# Side-chain substitutions in a nanobody against a ChpT domain protein

The surface covered by the nanobody combined one side of a helix, several strands and the loops beside them, and it was rich in charged side chains. It belonged to a histidine phosphotransferase ChpT C-terminal domain-containing protein from Robiginitomaculaceae.

Target sequence: MSDIVLKLTASDLAALLCARVCHDLVGPVGALVNGVSLLDDEDSADMHEDAIDLIKVGTAQASAKLKFLRISFGAGGSAPAIIATAELEELCRGVYPDGKIVLDWQVEADGLDKPAARTLLNLVMLGVATVPLGGRVVVKASQSQAAANVSLICTGRKARLEDEVAHTLAGKAPQDGFSGRNIQPFYTGMIVRETGGSIQAVIEGETVTFAAILPIQQDEQ

Starting nanobody sequence: QVQLQESGGGSVQAGGSLRLSCVASGSTSNIIAMDWYRQAPGKQRELVAGISREGITVYGDFVKGRFTISRDNAKNTVYLQMDSLKPEDTAVYYCAALARRGRYGTASYWGHGTQVTVSS

Predicted complex (target, then binder):
């Protein structure tokens, strides 16, 4: 008899993506809870201005993250759509404002098909993680009648591409099983392969490059 | 809204040094990064070095420690010190600035370029 093959079910994928969403929001929501507690505490009355600032920051962060994850994890419905790349830039800059990492937006296309847009947002999440000491993340995307091309060029001191990220992005199961952490690069590769496309990541020196090609399905005439 | 003027290009023998300067003017408070790019004939433009508002520097892999980017915030000027120059470094060098445009947008601004020629 053949061995039992470990398989990622649809319900497992849904649970893992939900766990990732919850994890990503716990920080901003925690800041809101702490800010409200300071406002309600009469012994902290001299901290009310700081409490309001904490609430403003937490609200902005939670809102930006939710909007970003709504598109990147597929909350846009099943209907085909073109998503404006100006909106994608806004989502990315909301989650990754100016700081140690600079997003260098070199996107030529005005719009992307939904799978390409989702891929771009997921690759930005992965690309930011490759430059832990800060640096530059160049975002490129183009769309022709035949295909969308999405690439990220991530440069920074001690840039890294974890083997598990490259492995799961290629569609291989992680050695120690799926988790909320490693499901995201696996899902990214799945989006691309479901279009019939391809995706790869390579590191050379202190530069990590992600490149994806997504065929565009055309209605038969 | 941002104007960039390069200077310091020229001809030098292999092993020599040059220092490029880029002065930014206009709406410079919105600049989040300034970069040097280069383009040789028949090749794509490539990042040489960049420096962010927070002072984080990046370098193209071909630089291999030979070039240093620095900034003088008081003069809105970015410098590229180029040492141990090779004939392969021959290109037009462009200053670029990435600046905020509104709450969430950005725009890129480019200088006219300065020629660097390295002879063997």

All structures and outcomes described here were computed rather than measured. Residues were numbered sequentially along each chain, not by an antibody scheme. Each mutant was made from, and compared with, the best design so far, called the current lead.

## I56Y

Given I56Y, the model expected diminished binding. Ile56, in CDR2, had only grazed the target's Lys100 and the Leu133–Gly135 loop, whereas tyrosine lay against target Gly99 and Lys100.

Elsewhere, binder Tyr37 lost its hydrogen bond to target Gln106, and binder Glu54 left target Gly99. Binder Leu47 reached target Thr155, but binder Asp61 approached target Gly205 and the like-charged Glu206. The larger ring may have shifted the nanobody unfavorably. The starting design remained the current lead.

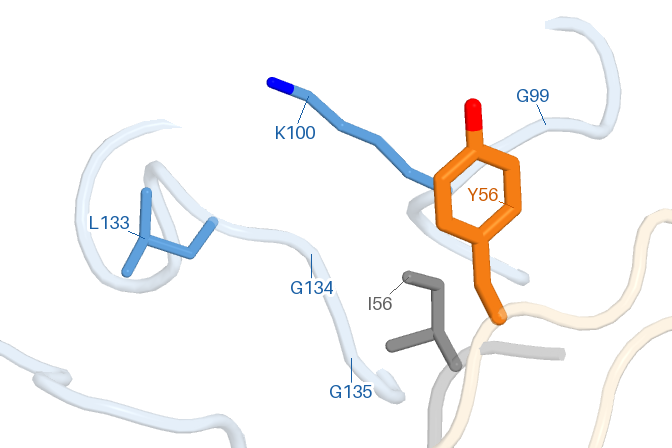
I56Y is shown with target Gly99, Lys100 and Leu133–Gly135, with the old side chain gray, the new one orange and target residues blue. In every panel, a dashed line is a polar contact in that particular model; the text follows the consensus of the predictions, so the two can differ.

## R103K and S108R

It seemed that R103K and S108R together were favorable to predicted binding. Both lay in CDR3. Position 103 made no lasting contact as either arginine or lysine. Ser108 had made none either, but the long, positive Arg108 formed a salt bridge with target Asp104.

That new bridge was the likelier source of the gain, although neither substitution was tested alone here. Both were carried forward in the new lead.

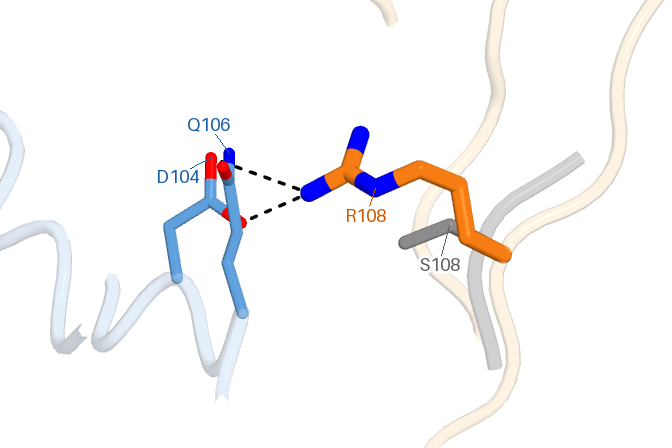
S108R is shown with target Asp104 and Gln106.

## D35N

When D35N was applied, binding was predicted to weaken greatly. Asp35, in CDR1, had formed a salt bridge with target Arg136 while lying near the like-charged target Asp104. With asparagine, the nanobody could not be placed reliably.

Asparagine keeps nearly the same shape but lacks the charge, which suggested that attraction to Arg136 outweighed any repulsion from Asp104. The current lead was retained.

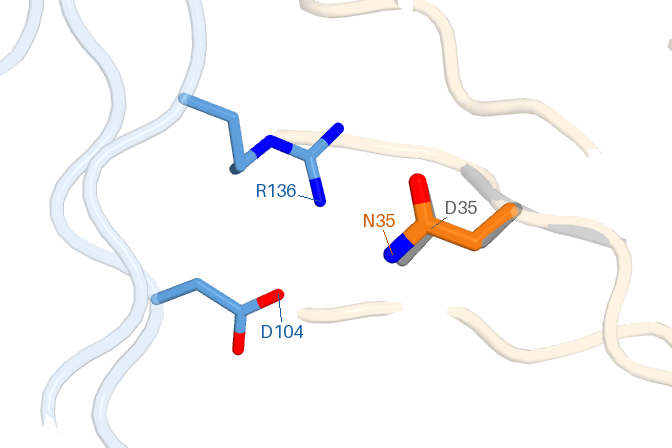
D35N, laid onto the earlier design's pose, is shown with target Asp104 and Arg136.

## D35G and R108S

Given D35G and R108S, the model expected sharply diminished binding. The pair removed the side chains that bridged to target Arg136 and Asp104, and no dependable arrangement of the complex emerged.

Their effects could not be separated. However, the starting design had formed a modelled interface with Ser108, so the loss of Asp35 was the stronger suspect. Neither substitution was kept.

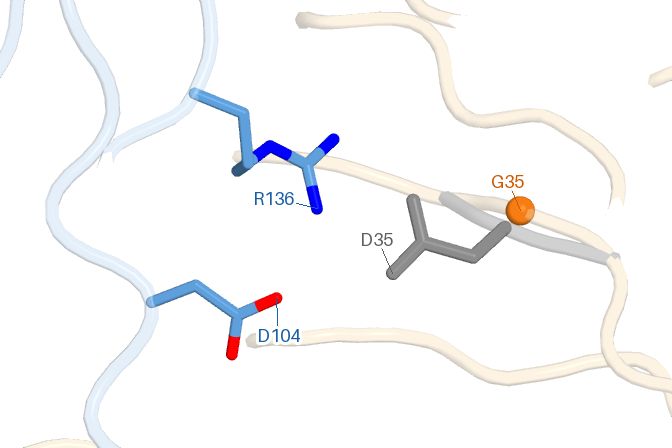
D35G, laid onto the earlier design's pose, is shown with target Asp104 and Arg136.

## E54D and V58I

The CDR2 substitutions E54D and V58I appeared jointly inconsequential for predicted binding. The shorter Asp54 still rested against target Gly99. Ile58, one carbon larger than valine, still covered target Gly135, Arg136 and Thr155. Binder Ile32 also gained contact with target Val102.

These conservative exchanges preserved both chemistry and partners, which plausibly explained the tolerance. The current lead stood.

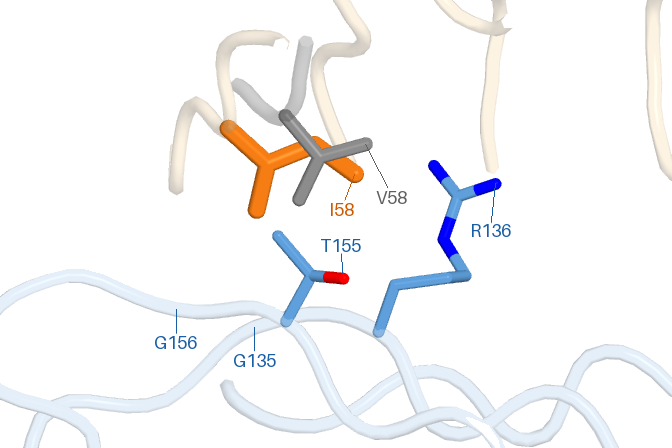
V58I is shown with target Gly135, Arg136, Thr155 and Gly156.

## T106S

When T106S was applied, binding was predicted to strengthen. Thr106, in CDR3, had hydrogen-bonded to Glu89 and Arg93 on the target helix and pressed against Arg93. Serine kept both hydrogen bonds and added one involving the backbone, to Glu89, a bond also seen in the starting design. It gave up the packing against Arg93, while binder Arg100 gained such a contact.

Removing the methyl group may have let the loop settle better while sparing the useful hydroxyl. This mutant became the current lead.

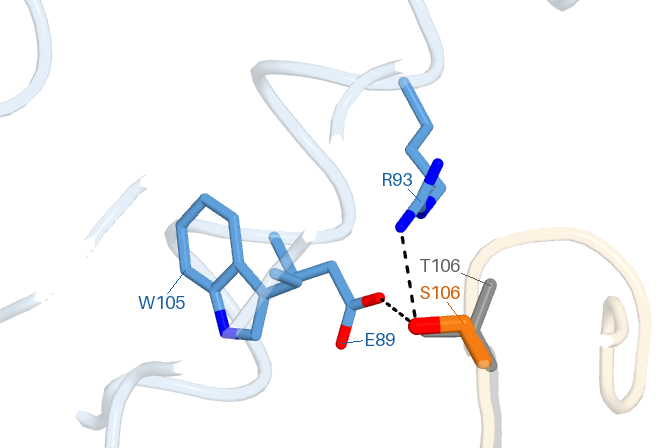
T106S is shown with target Glu89, Arg93 and Trp105.

## I56V and Y104Q

Given I56V and Y104Q, the model expected essentially unaltered binding. Val56 kept isoleucine's contact with target Lys100 and added target Gly134. In CDR3, Tyr104 had lain against target Glu90 and Gly94, and glutamine retained only Glu90.

Unless the two changes offset each other, neither the extra carbon nor the aromatic ring contributed much. Neither substitution was carried forward.

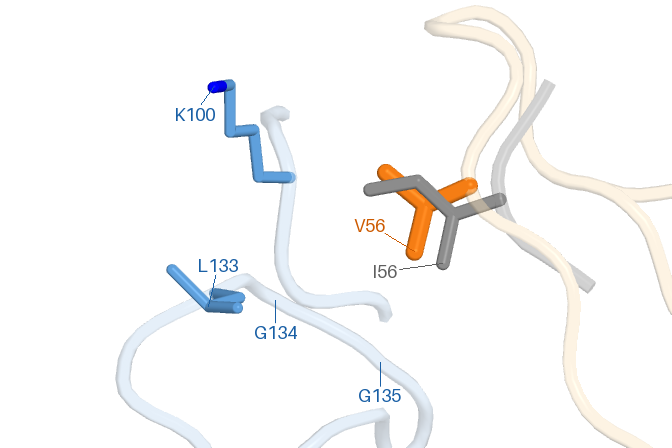
I56V is shown with target Lys100 and Leu133–Gly135.

## R108N

R108N seemed to make little difference to predicted binding. Arg108 had bridged to target Asp104 but also sat near the positive target Arg136. Neutral asparagine hydrogen-bonded to Asp104 without that repulsion, and binder Asp61 gained a hydrogen bond to the backbone of target Glu206.

A polar partner for Asp104 apparently sufficed, even without a full charge. The current lead kept Arg108.

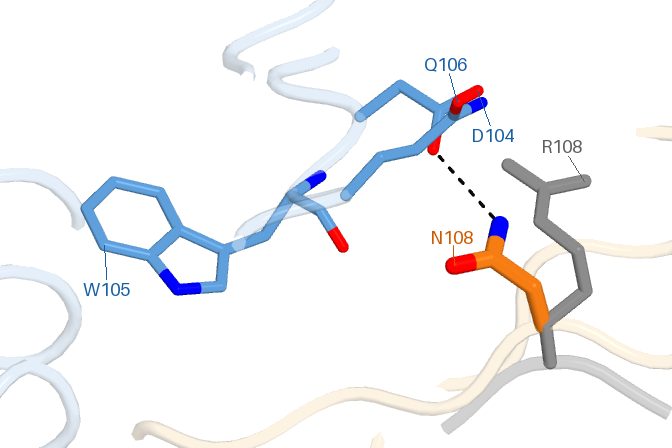
R108N is shown with target Asp104, Trp105 and Gln106.

## I32T

When I32T was applied, the modelled interaction weakened. Ile32, in CDR1, had packed against target Val102, whereas threonine only brushed Val102 and target Asp98. Binder Ser106 also lost the backbone hydrogen bond to target Glu89, although binder Arg108 no longer sat close to target Arg136.

The smaller, more polar side chain probably covered the hydrophobic valine less well. Ile32 was retained.

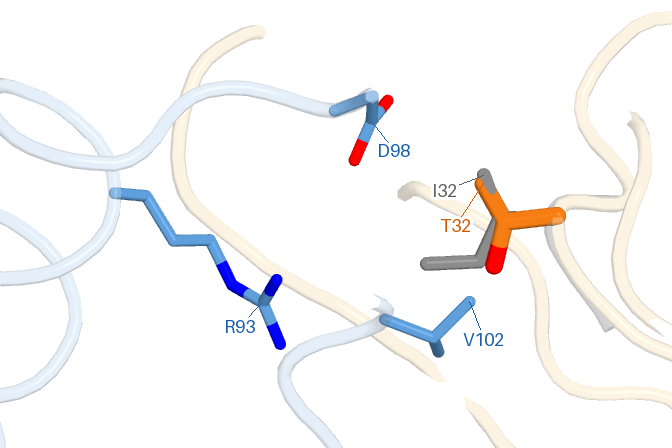
I32T is shown with target Arg93, Asp98 and Val102.

## A33L and D35E

Given A33L and D35E, the model expected much poorer binding. In CDR1, Ala33 had fitted against target Val102 while Asp35 paired with target Arg136. The mutant yielded no trustworthy binding geometry.

Glutamate preserved the negative charge, so charge alone did not guarantee a fit. Leucine may have crowded Val102, or the longer acid may have been misplaced, but the pair could not distinguish these explanations. Both substitutions were discarded.

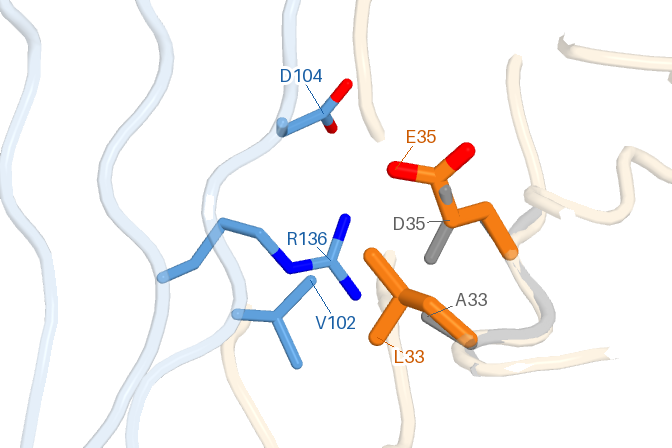
A33L and D35E, laid onto the earlier design's pose, are shown with target Val102, Asp104 and Arg136.

## G105L

G105L appeared to leave predicted binding about where it was. Gly105, in CDR3, had skimmed target Glu89 and Arg93. Leucine settled against target Ala86 and Glu89, but binder Arg100 lost its packing against Arg93.

The gain and the loss may have cancelled, illustrating that added contact need not improve a design. The current lead was unchanged.

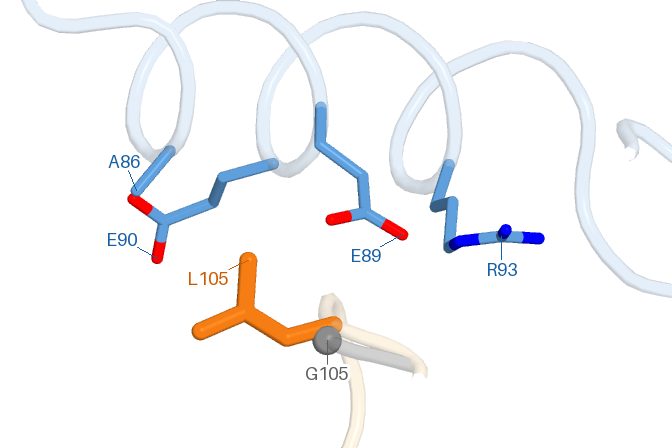
G105L is shown with target Ala86, Glu89, Glu90 and Arg93.

## Y104F and R108L

When Y104F and R108L were applied, binding was predicted to weaken severely. Phe104 kept tyrosine's contact with target Glu90, traded target Gly94 for Arg93, and made a backbone hydrogen bond with that arginine. Binder Arg100 no longer packed against Arg93. Leu108 lay against target Gln106 and lost the salt bridge to target Asp104.

Unlike asparagine, leucine could offer that carboxylate no side-chain hydrogen bond, making R108L a plausible cause. A contribution from Y104F could not be excluded. Neither was kept.

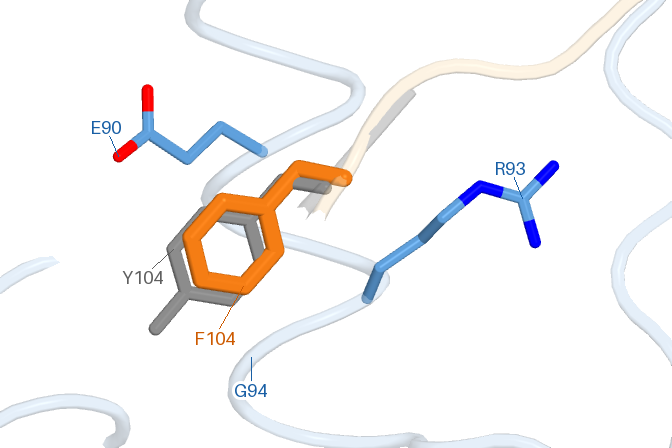
Y104F is shown with target Glu90, Arg93 and Gly94.

## Y104G

Given Y104G, the model expected improved binding. The tyrosine's packing against target Glu90 and Gly94 disappeared, and glycine made only glancing contact with target Glu89, Glu90 and Arg93.

The contacts did not explain the gain. Glycine's backbone freedom may have helped CDR3 fit the helix. This mutant became the current lead.

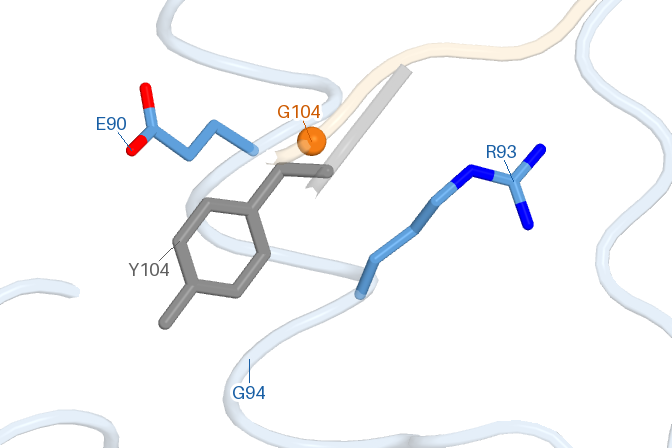
Y104G is shown with target Glu90, Arg93 and Gly94.

## D35H

D35H seemed strongly unfavorable to predicted binding. The carboxylate paired with target Arg136 gave way to a bulkier, usually neutral ring, and the model found no convincing placement for the nanobody.

As with asparagine, loss of the salt bridge was the simplest inference. The current lead kept Asp35.

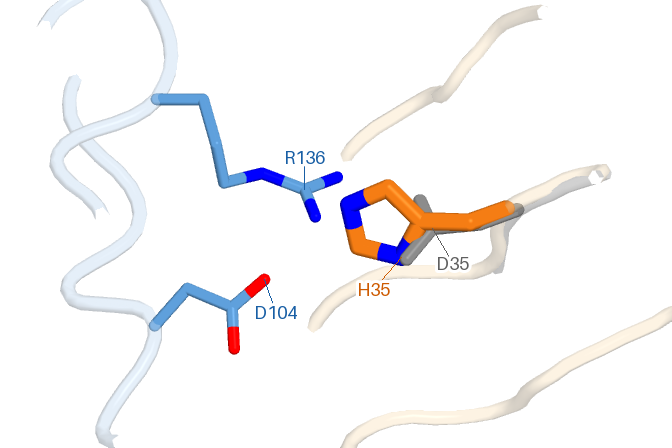
D35H, laid onto the earlier design's pose, is shown with target Asp104 and Arg136.

## The resulting design

The best design carried R103K, Y104G, T106S and S108R, all in CDR3. Its predicted binding was far better than that of the starting nanobody, and its interface was modelled with confidence.

Final nanobody sequence: QVQLQESGGGSVQAGGSLRLSCVASGSTSNIIAMDWYRQAPGKQRELVAGISREGITVYGDFVKGRFTISRDNAKNTVYLQMDSLKPEDTAVYYCAALARRGKGGSARYWGHGTQVTVSS

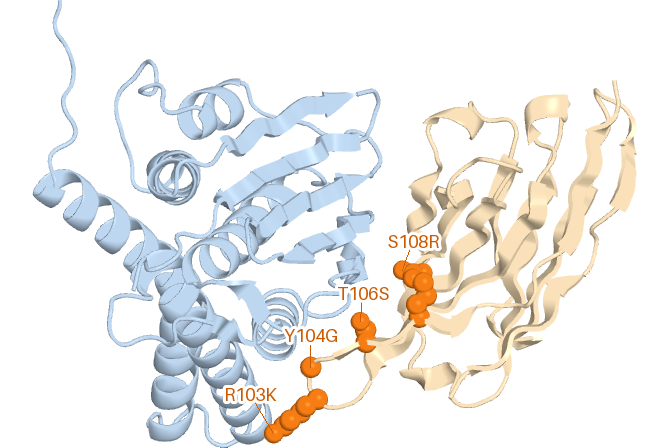
The final complex is shown with the target pale blue, the binder pale orange and the side chains that differ from the start as orange spheres.

## What this target wants from a binder

The predictions favored aspartate at binder position 35, facing target Arg136. Every mutant that replaced it lost a reliable placement, although only asparagine and histidine were tested alone. Nearby, they favored hydrophobic cover for target Val102, supplied by Ile32 and the small Ala33. Target Asp104 was best met by a polar side chain at binder position 108, with arginine and asparagine faring similarly.

Along the helix, the predictions favored Ser106 for hydrogen bonds to target Glu89 and Arg93, and glycine over tyrosine at binder position 104. Binder Arg100 supplied a salt bridge to target Asp98, and Leu98 lay against target Asp104, but neither was varied. In CDR2, modest aliphatic side chains suited positions 56 and 58.

The predictions argued against replacing Asp35, placing threonine at 32 or introducing tyrosine at 56. Leucine at 33 or 108 also called for caution, though each was tested only alongside another substitution.